Variants of a minibinder against a bacterial LysR substrate-binding domain-containing protein

Our target was a bacterial LysR substrate-binding domain-containing protein, with this sequence: MLTKDYPDHHDAELVIRLYELRREPVMRESRKTVNAQFWPRSFDDVLAVTKGDHPLNSAFRQAASYWEMVYGMAKHGVLHPEFMMESCGEGMFLFAKVEPYLAEYRERISPLAFRNAEWISKNSPAALVVLDLFRKRVETTLAAAAKA

The starting binder had this sequence: MTRALGREVRRIARLVRAGLLNPRLAAIYFRQLFRIMLRLLRAIRAGEAAPDAGSRRTRRQVRRNRRLYDRTRRLAVEVLDRFPDAYARATGFN

Predicted structure:
């Protein structure tokens, strides 16, 4: 068998390095900022964040590119998907926020956007659980904000 | 399996409603709810992929598991709304 059922030491080394990368101070702040402050209610909100003068643009680009790199490693068989998801589920939160607008985003801005996050959510049970949880969190957060 | 998981979800729900959670307990129970959701999702997928997926028995079991999955998810989100750090604490990574 050329495919593995269990993660090996290469997967452990990758996960540790990926953890180090996202704890770099600018990356930590970018992830915190996007998770706390980016709450799109329309495609126009997603489009706005992609513009260089938007206050969240740098944080959005850094978080989105990082998680796409991580999930891409799993998609291409370099990183064991279920093992990776034990420590790398946070990217499903940003994906849940943009997911309702993704078809238009891919058509008008970037055809490859969030392809890897989409793949992992369809190919890892753990990723789908995390995504389903964050979908509900986004739904309830936006509903509460609308009532305020 | 589903009956036992259902009892555990109800136990955690009572603790959440009674206001007995602190940040440490919230992380512990969030981890348990996450594991329950994952076990249920795997059971749902196994049922959907089974040779007898079309049978009445298998479809009924999948529906039971989906109902408990959705209930468990709602409870997990309730915990996150009250204790936003529970996800990071439960996974040990942030």
């Amino acid at each position: 068998m050329l495919t593995k059922d269990y993660p090996d030491h290469h997967d452990a080394e990758l996960v540790i390095r990926l953890y180090e990368l996202r704890r770099e101070p600018v990356m930590r702040e970018s992830r915190k900022t996007v998770n706390a402050q980016f709450w799109p209610r329309s495609f126009d909100d997603v489009l706005a964040v992609t513009k260089g003068d938007h206050p969240l643009n740098s944080a959005f680009r850094q978080a989105a590119s990082y998680w796409e790199m991580v999930y891409g490693m799993a998609k291409h068989g370099v990183l064991h998907p279920e093992f990776m998801m034990e420590s790398c589920g946070e990217g499903m939160f940003l994906f849940a926020k943009v997911e309702p607008y993704l078809a238009e985003y891919r058509e008008r801005i970037s055809p490859l956007a969030f392809r890897n996050a989409e793949w992992i959510s369809k190919n890892s049970p753990a990723a789908l659980v995390v995504l389903d949880l964050f979908r509900k969190r986004v739904e309830t957060t936006l509903a509460a904000a609308a009532k305020a | 399996m589903t009956r036992a998981l259902g009892r555990e979800v109800r136990r955690i729900a009572r603790l959440v409603r009674a206001g007995l959670l602190n940040p440490r307990l919230a992380a512990i129970y969030f981890r348990q709810l996450f594991r329950i959701m994952l076990r249920l999702l795997r059971a749902i997928r196994a049922g959907e992929a089974a040779p007898d997926a079309g049978s009445r028995r298998t479809r009924r079991q999948v529906r039971r598991n989906r109902r408990l999955y959705d209930r468990t998810r709602r409870l997990a989100v309730e915990v996150l709304d009250r204790f936003p750090d529970a996800y990071a604490r439960a996974t040990g990574f942030n």

Everything said here about structures and binding comes from computed predictions rather than measurements.

The first trial changed R to V at position 73, in the binder's third helix. The arginine lay against target residues D132, L133 and K136, and hydrogen-bonded to the backbone of D132. The edit was expected to enhance affinity, and this variant became the current lead. Valine kept only the K136 contact, while the binder's R74 also settled against that lysine. Perhaps the shorter side chain made room for its neighbour.

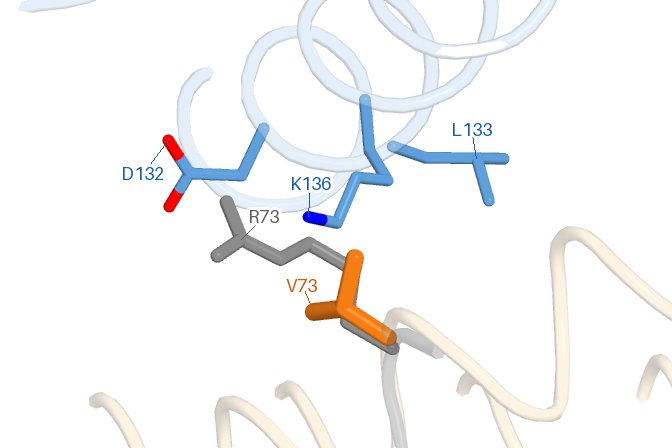
R to V at position 73, with the old side chain in gray, the new one in orange, and target residues D132, L133 and K136 in blue. Here and below, any dashes link polar atoms that lie close in one sampled model; the text follows the consensus of the predictions, so the two can differ.

Further along that helix came L to F at position 80, where leucine touched the target's L133. Predicted affinity hardly moved, so the current lead stayed. The ring reached the target's F134 and R137, and binder D81 formed a salt bridge with R137, but binder N94 lost a backbone hydrogen bond to target R31. These shifts may have cancelled out.

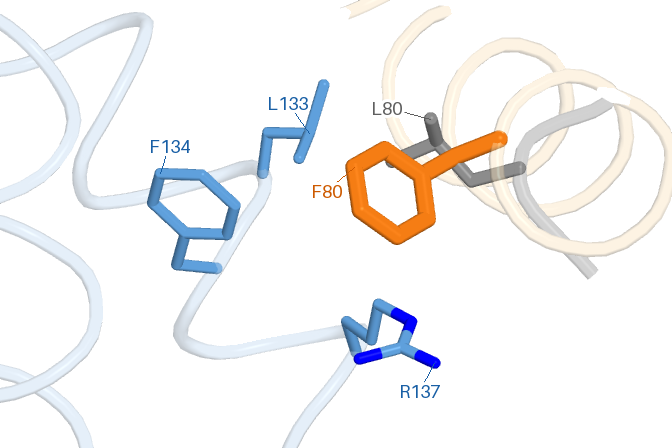
L to F at position 80, with target residues L133, F134 and R137.

The third trial paired V to H at position 16, in the first helix, with R to M at position 45, in the second. The valine had no lasting target contact, and the arginine only grazed the target around P125. Together the edits were expected to enhance affinity, and both were carried forward. Histidine found no steady partner, while methionine rested on P125. A nonpolar chain plausibly suited the proline ring, although neither edit was tested alone.

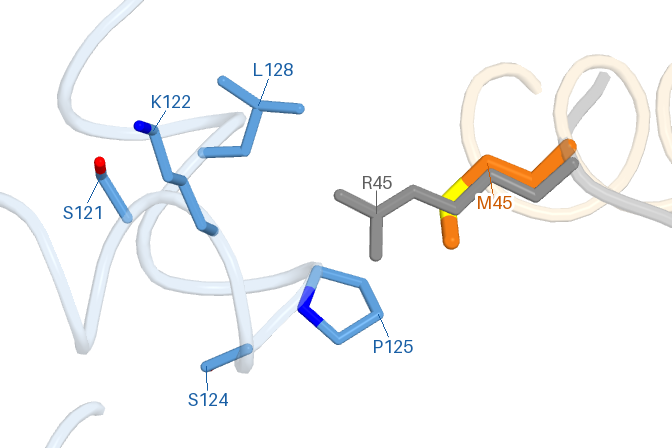
R to M at position 45, with target residues S121, K122, S124, P125 and L128.

Next was F to L at position 34, in the second helix, where phenylalanine sat against the target's V129 and V130. The prediction was for enhanced affinity, and leucine joined the current lead. It only brushed the target's V129 and L133, but binder Y87 gained contact with L133. Removing bulk may have let the surrounding surfaces fit together better.

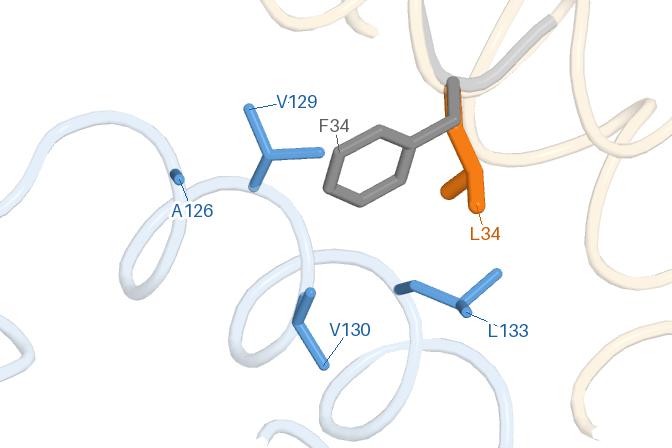
F to L at position 34, with target residues A126, V129, V130 and L133.

The fifth trial changed L to E at position 5, a first-helix site with no persistent target contact. Affinity was expected to stay about the same, and the edit was left behind. Glutamate did not engage the target either, which probably explains why the added charge mattered so little.

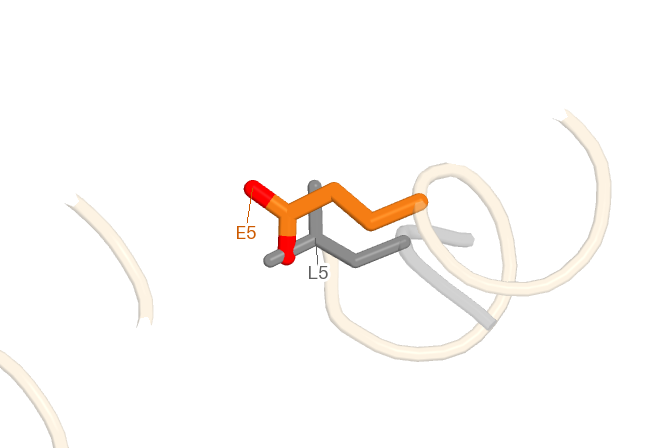
L to E at position 5, with no target residue near enough to be drawn.

Back in the second helix came M to W at position 37, where methionine leaned on the target's V129. This was expected to reduce affinity greatly, so methionine stayed. Tryptophan touched target V129, D132 and L133, yet the binder's R74, V77 and Y87 each lost a contact. The large, rigid ring may have gained its own contacts by displacing other parts of the interface.

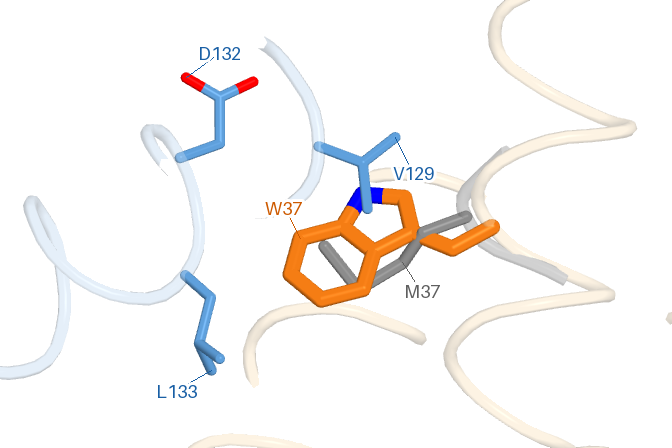
M to W at position 37, with target residues V129, D132 and L133.

The seventh trial made the edit V to I at position 77, in the third helix, where valine met the target's K136 and R137. Reduced affinity was predicted, and valine was retained. Isoleucine kept both partners and added target L133, so the contacts did not explain the result.

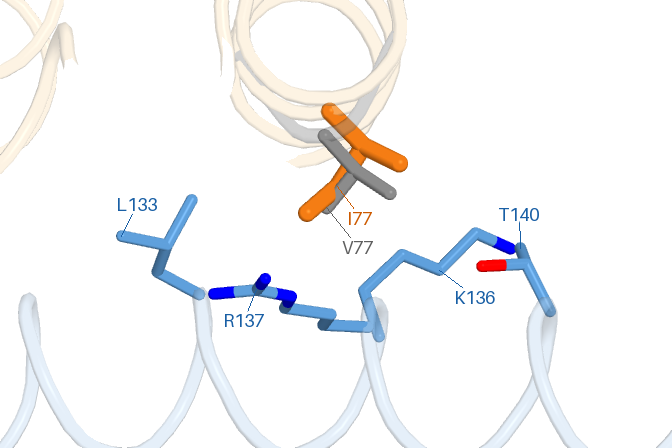
V to I at position 77, with target residues L133, K136, R137 and T140.

Then came L to I at position 38, in the second helix, where leucine lay across the target's P125 and V129. The swap was expected to reduce affinity and was dropped. Isoleucine held on to V129 but traded P125 for A126, and binder Y87 lost touch with target L133. These two side chains are the same size, so the likely issue was shape: isoleucine branches closer to the backbone.

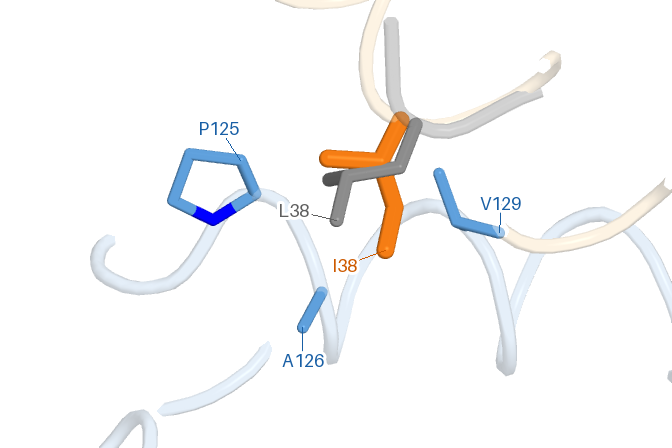
L to I at position 38, with target residues P125, A126 and V129.

The ninth trial tested L to H at position 34, where leucine lightly touched the target's V129 and L133. With affinity expected to fall, the current lead kept its leucine. Histidine skimmed target V129 and V130, and binder Y87 again lost its L133 contact. A polar ring was probably a poor match for this greasy patch.

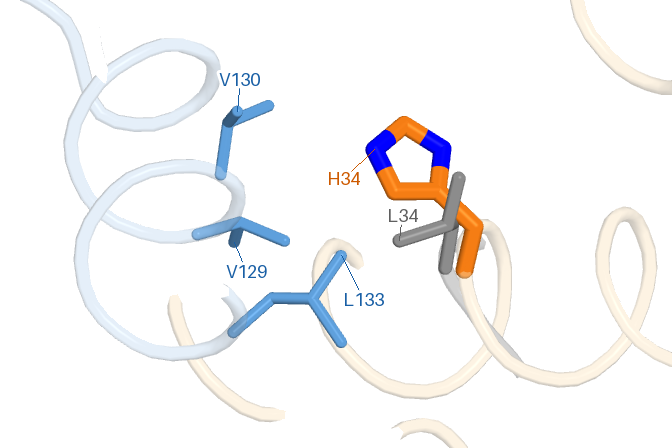
L to H at position 34, with target residues V129, V130 and L133.

The tenth trial combined F to I at position 30, in the second helix, with R to E at position 74, in the third. The phenylalanine contacted target L133, and the arginine target K136. Little change in affinity was expected, and neither edit was kept. Isoleucine had no stable contact and glutamate scarcely reached K136. New contacts from the binder's Y69, V77 and L80 may have compensated.

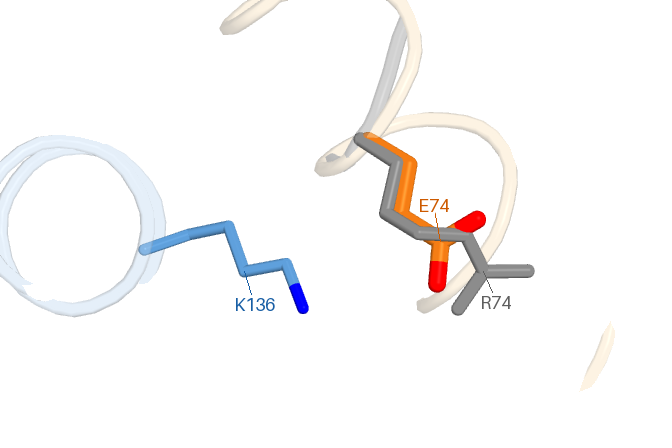
R to E at position 74, with target residue K136.

Next came Y to I at position 69, in the third helix. Tyrosine rested against the target's D132 and hydrogen-bonded to it. A large reduction in affinity was expected, and the edit was discarded. The variant could not be placed reliably on the target, leaving its contacts unknown. Isoleucine lacks both the reach and the hydroxyl of tyrosine, so losing the bond to D132 was a plausible cause.

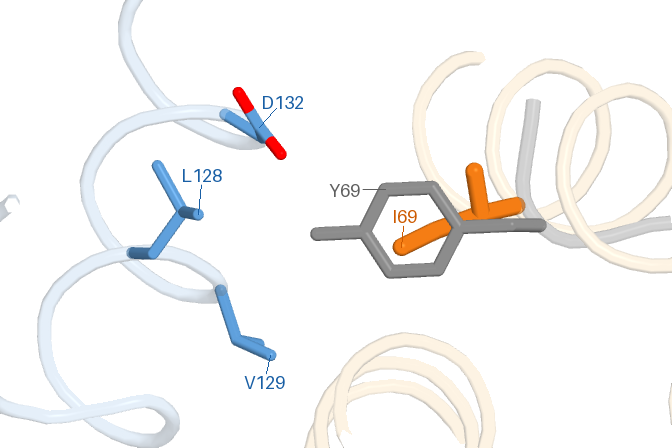
Y to I at position 69, with the variant overlaid on the earlier design's pose beside target residues L128, V129 and D132.

The twelfth trial made two second-helix edits, M to V at position 37 and R to W at position 42. Methionine touched target V129, while arginine formed a salt bridge with target E82. The pair was expected to reduce affinity sharply and was not adopted. Valine still met V129, and tryptophan lay on target P125 with the salt bridge gone. The shorter valine, the bulky tryptophan or the lost charge could each have contributed.

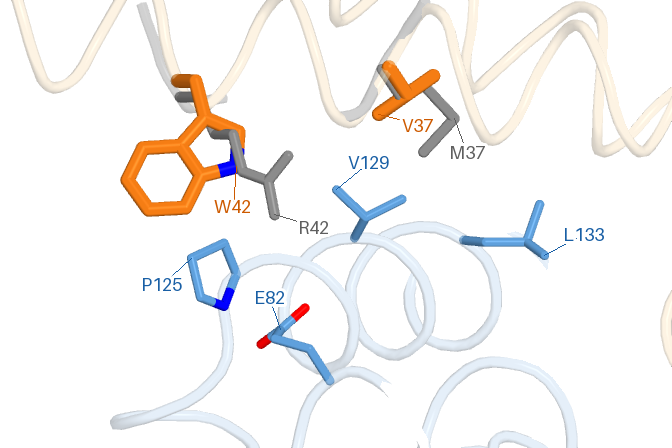
M to V at position 37 and R to W at position 42, with target residues E82, P125, V129 and L133.

Another pairing followed, R to V at position 42 and A to L at position 76. The arginine bridged to target E82, and the alanine, in the third helix, just reached target L133. Expected affinity was essentially unchanged, so the current lead stood. Valine made no lasting contact, while leucine nestled against L133. Either the salt bridge mattered little or the new packing made up for it.

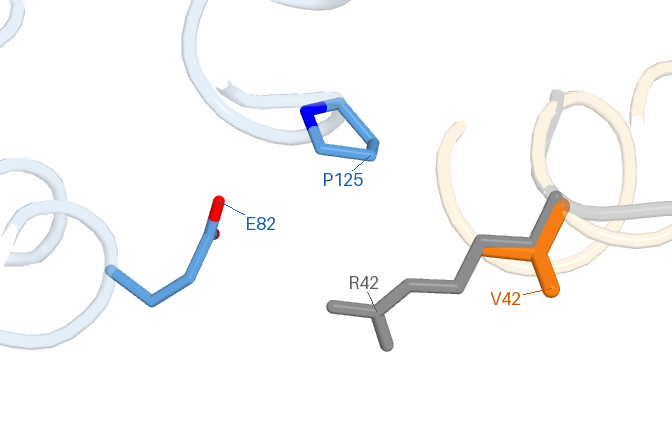
R to V at position 42, with target residues E82 and P125.

The fourteenth trial changed Y to H at position 69, replacing the tyrosine that hydrogen-bonded to target D132. Here the prediction was for greatly reduced affinity, and tyrosine remained. Histidine made only glancing contact with D132, and binder R74 ended up near the like charge of target K136. Although histidine can form hydrogen bonds, it was probably too short to reproduce this one.

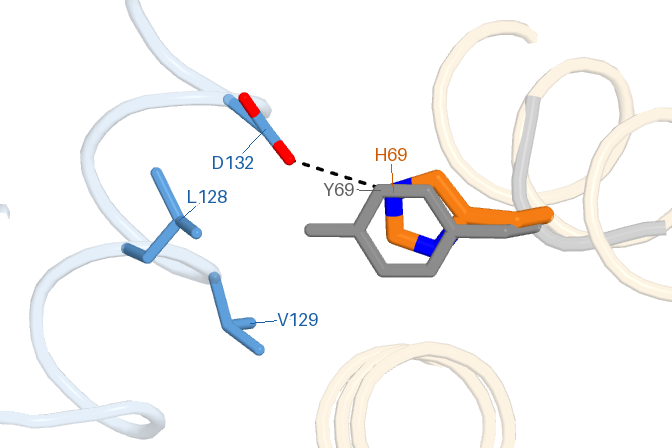
Y to H at position 69, with target residues L128, V129 and D132.

The fifteenth trial took F to L at position 93, in a loop where phenylalanine touched the target's Y19 and S87. No appreciable effect on affinity was expected, and the edit was set aside. Leucine kept both contacts, suggesting that this site did not require an aromatic ring.

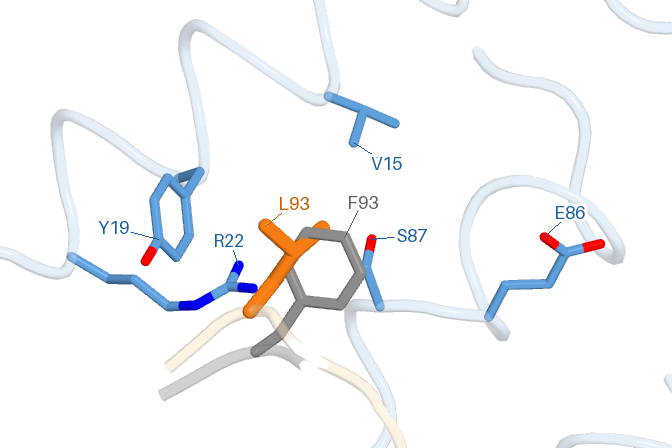
F to L at position 93, with target residues V15, Y19, R22, E86 and S87.

The best design overall was therefore the one from the fourth trial, carrying V to H at position 16, F to L at position 34, R to M at position 45 and R to V at position 73. Together these edits were expected to enhance affinity greatly over the start, and the interface was predicted with confidence.

Its sequence was: MTRALGREVRRIARLHRAGLLNPRLAAIYFRQLLRIMLRLLRAIMAGEAAPDAGSRRTRRQVRRNRRLYDRTVRLAVEVLDRFPDAYARATGFN

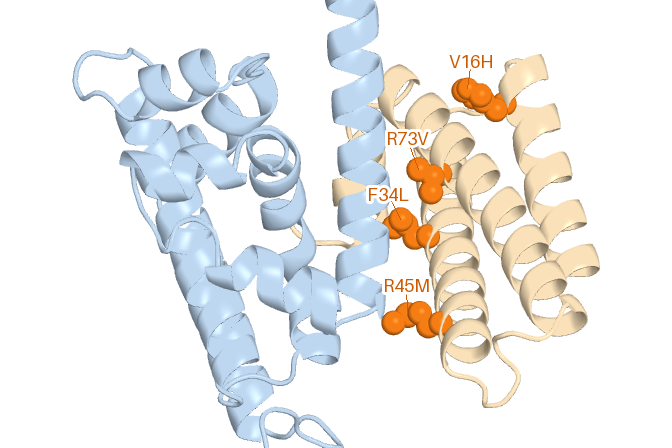
The whole final complex, with the target in pale blue, the binder in pale orange and the side chains that differ from the start as orange spheres.

So what did this target want from a binder? The predictions favored nonpolar side chains on the binder's second helix, with M37, L38, L41 and M45 covering the target's P125, L128 and V129, and leucine preferred to either ring tried at position 34. On the third helix they strongly favored Y69, hydrogen-bonded to target D132, along with compact valines at positions 73 and 77 beside target K136. Binder Y87 covered target V130, L133 and F134, while position 93 accepted either phenylalanine or leucine.

The edits to avoid, by these predictions, were shorter replacements for the binder's Y69, tryptophan at position 37, isoleucine at 38 or 77, histidine at 34, and valine at 37 combined with tryptophan at 42. Extra contacts alone were a poor guide: the predictions favored nonpolar side chains of fitting size and shape, alongside a tyrosine that could reach the target's D132.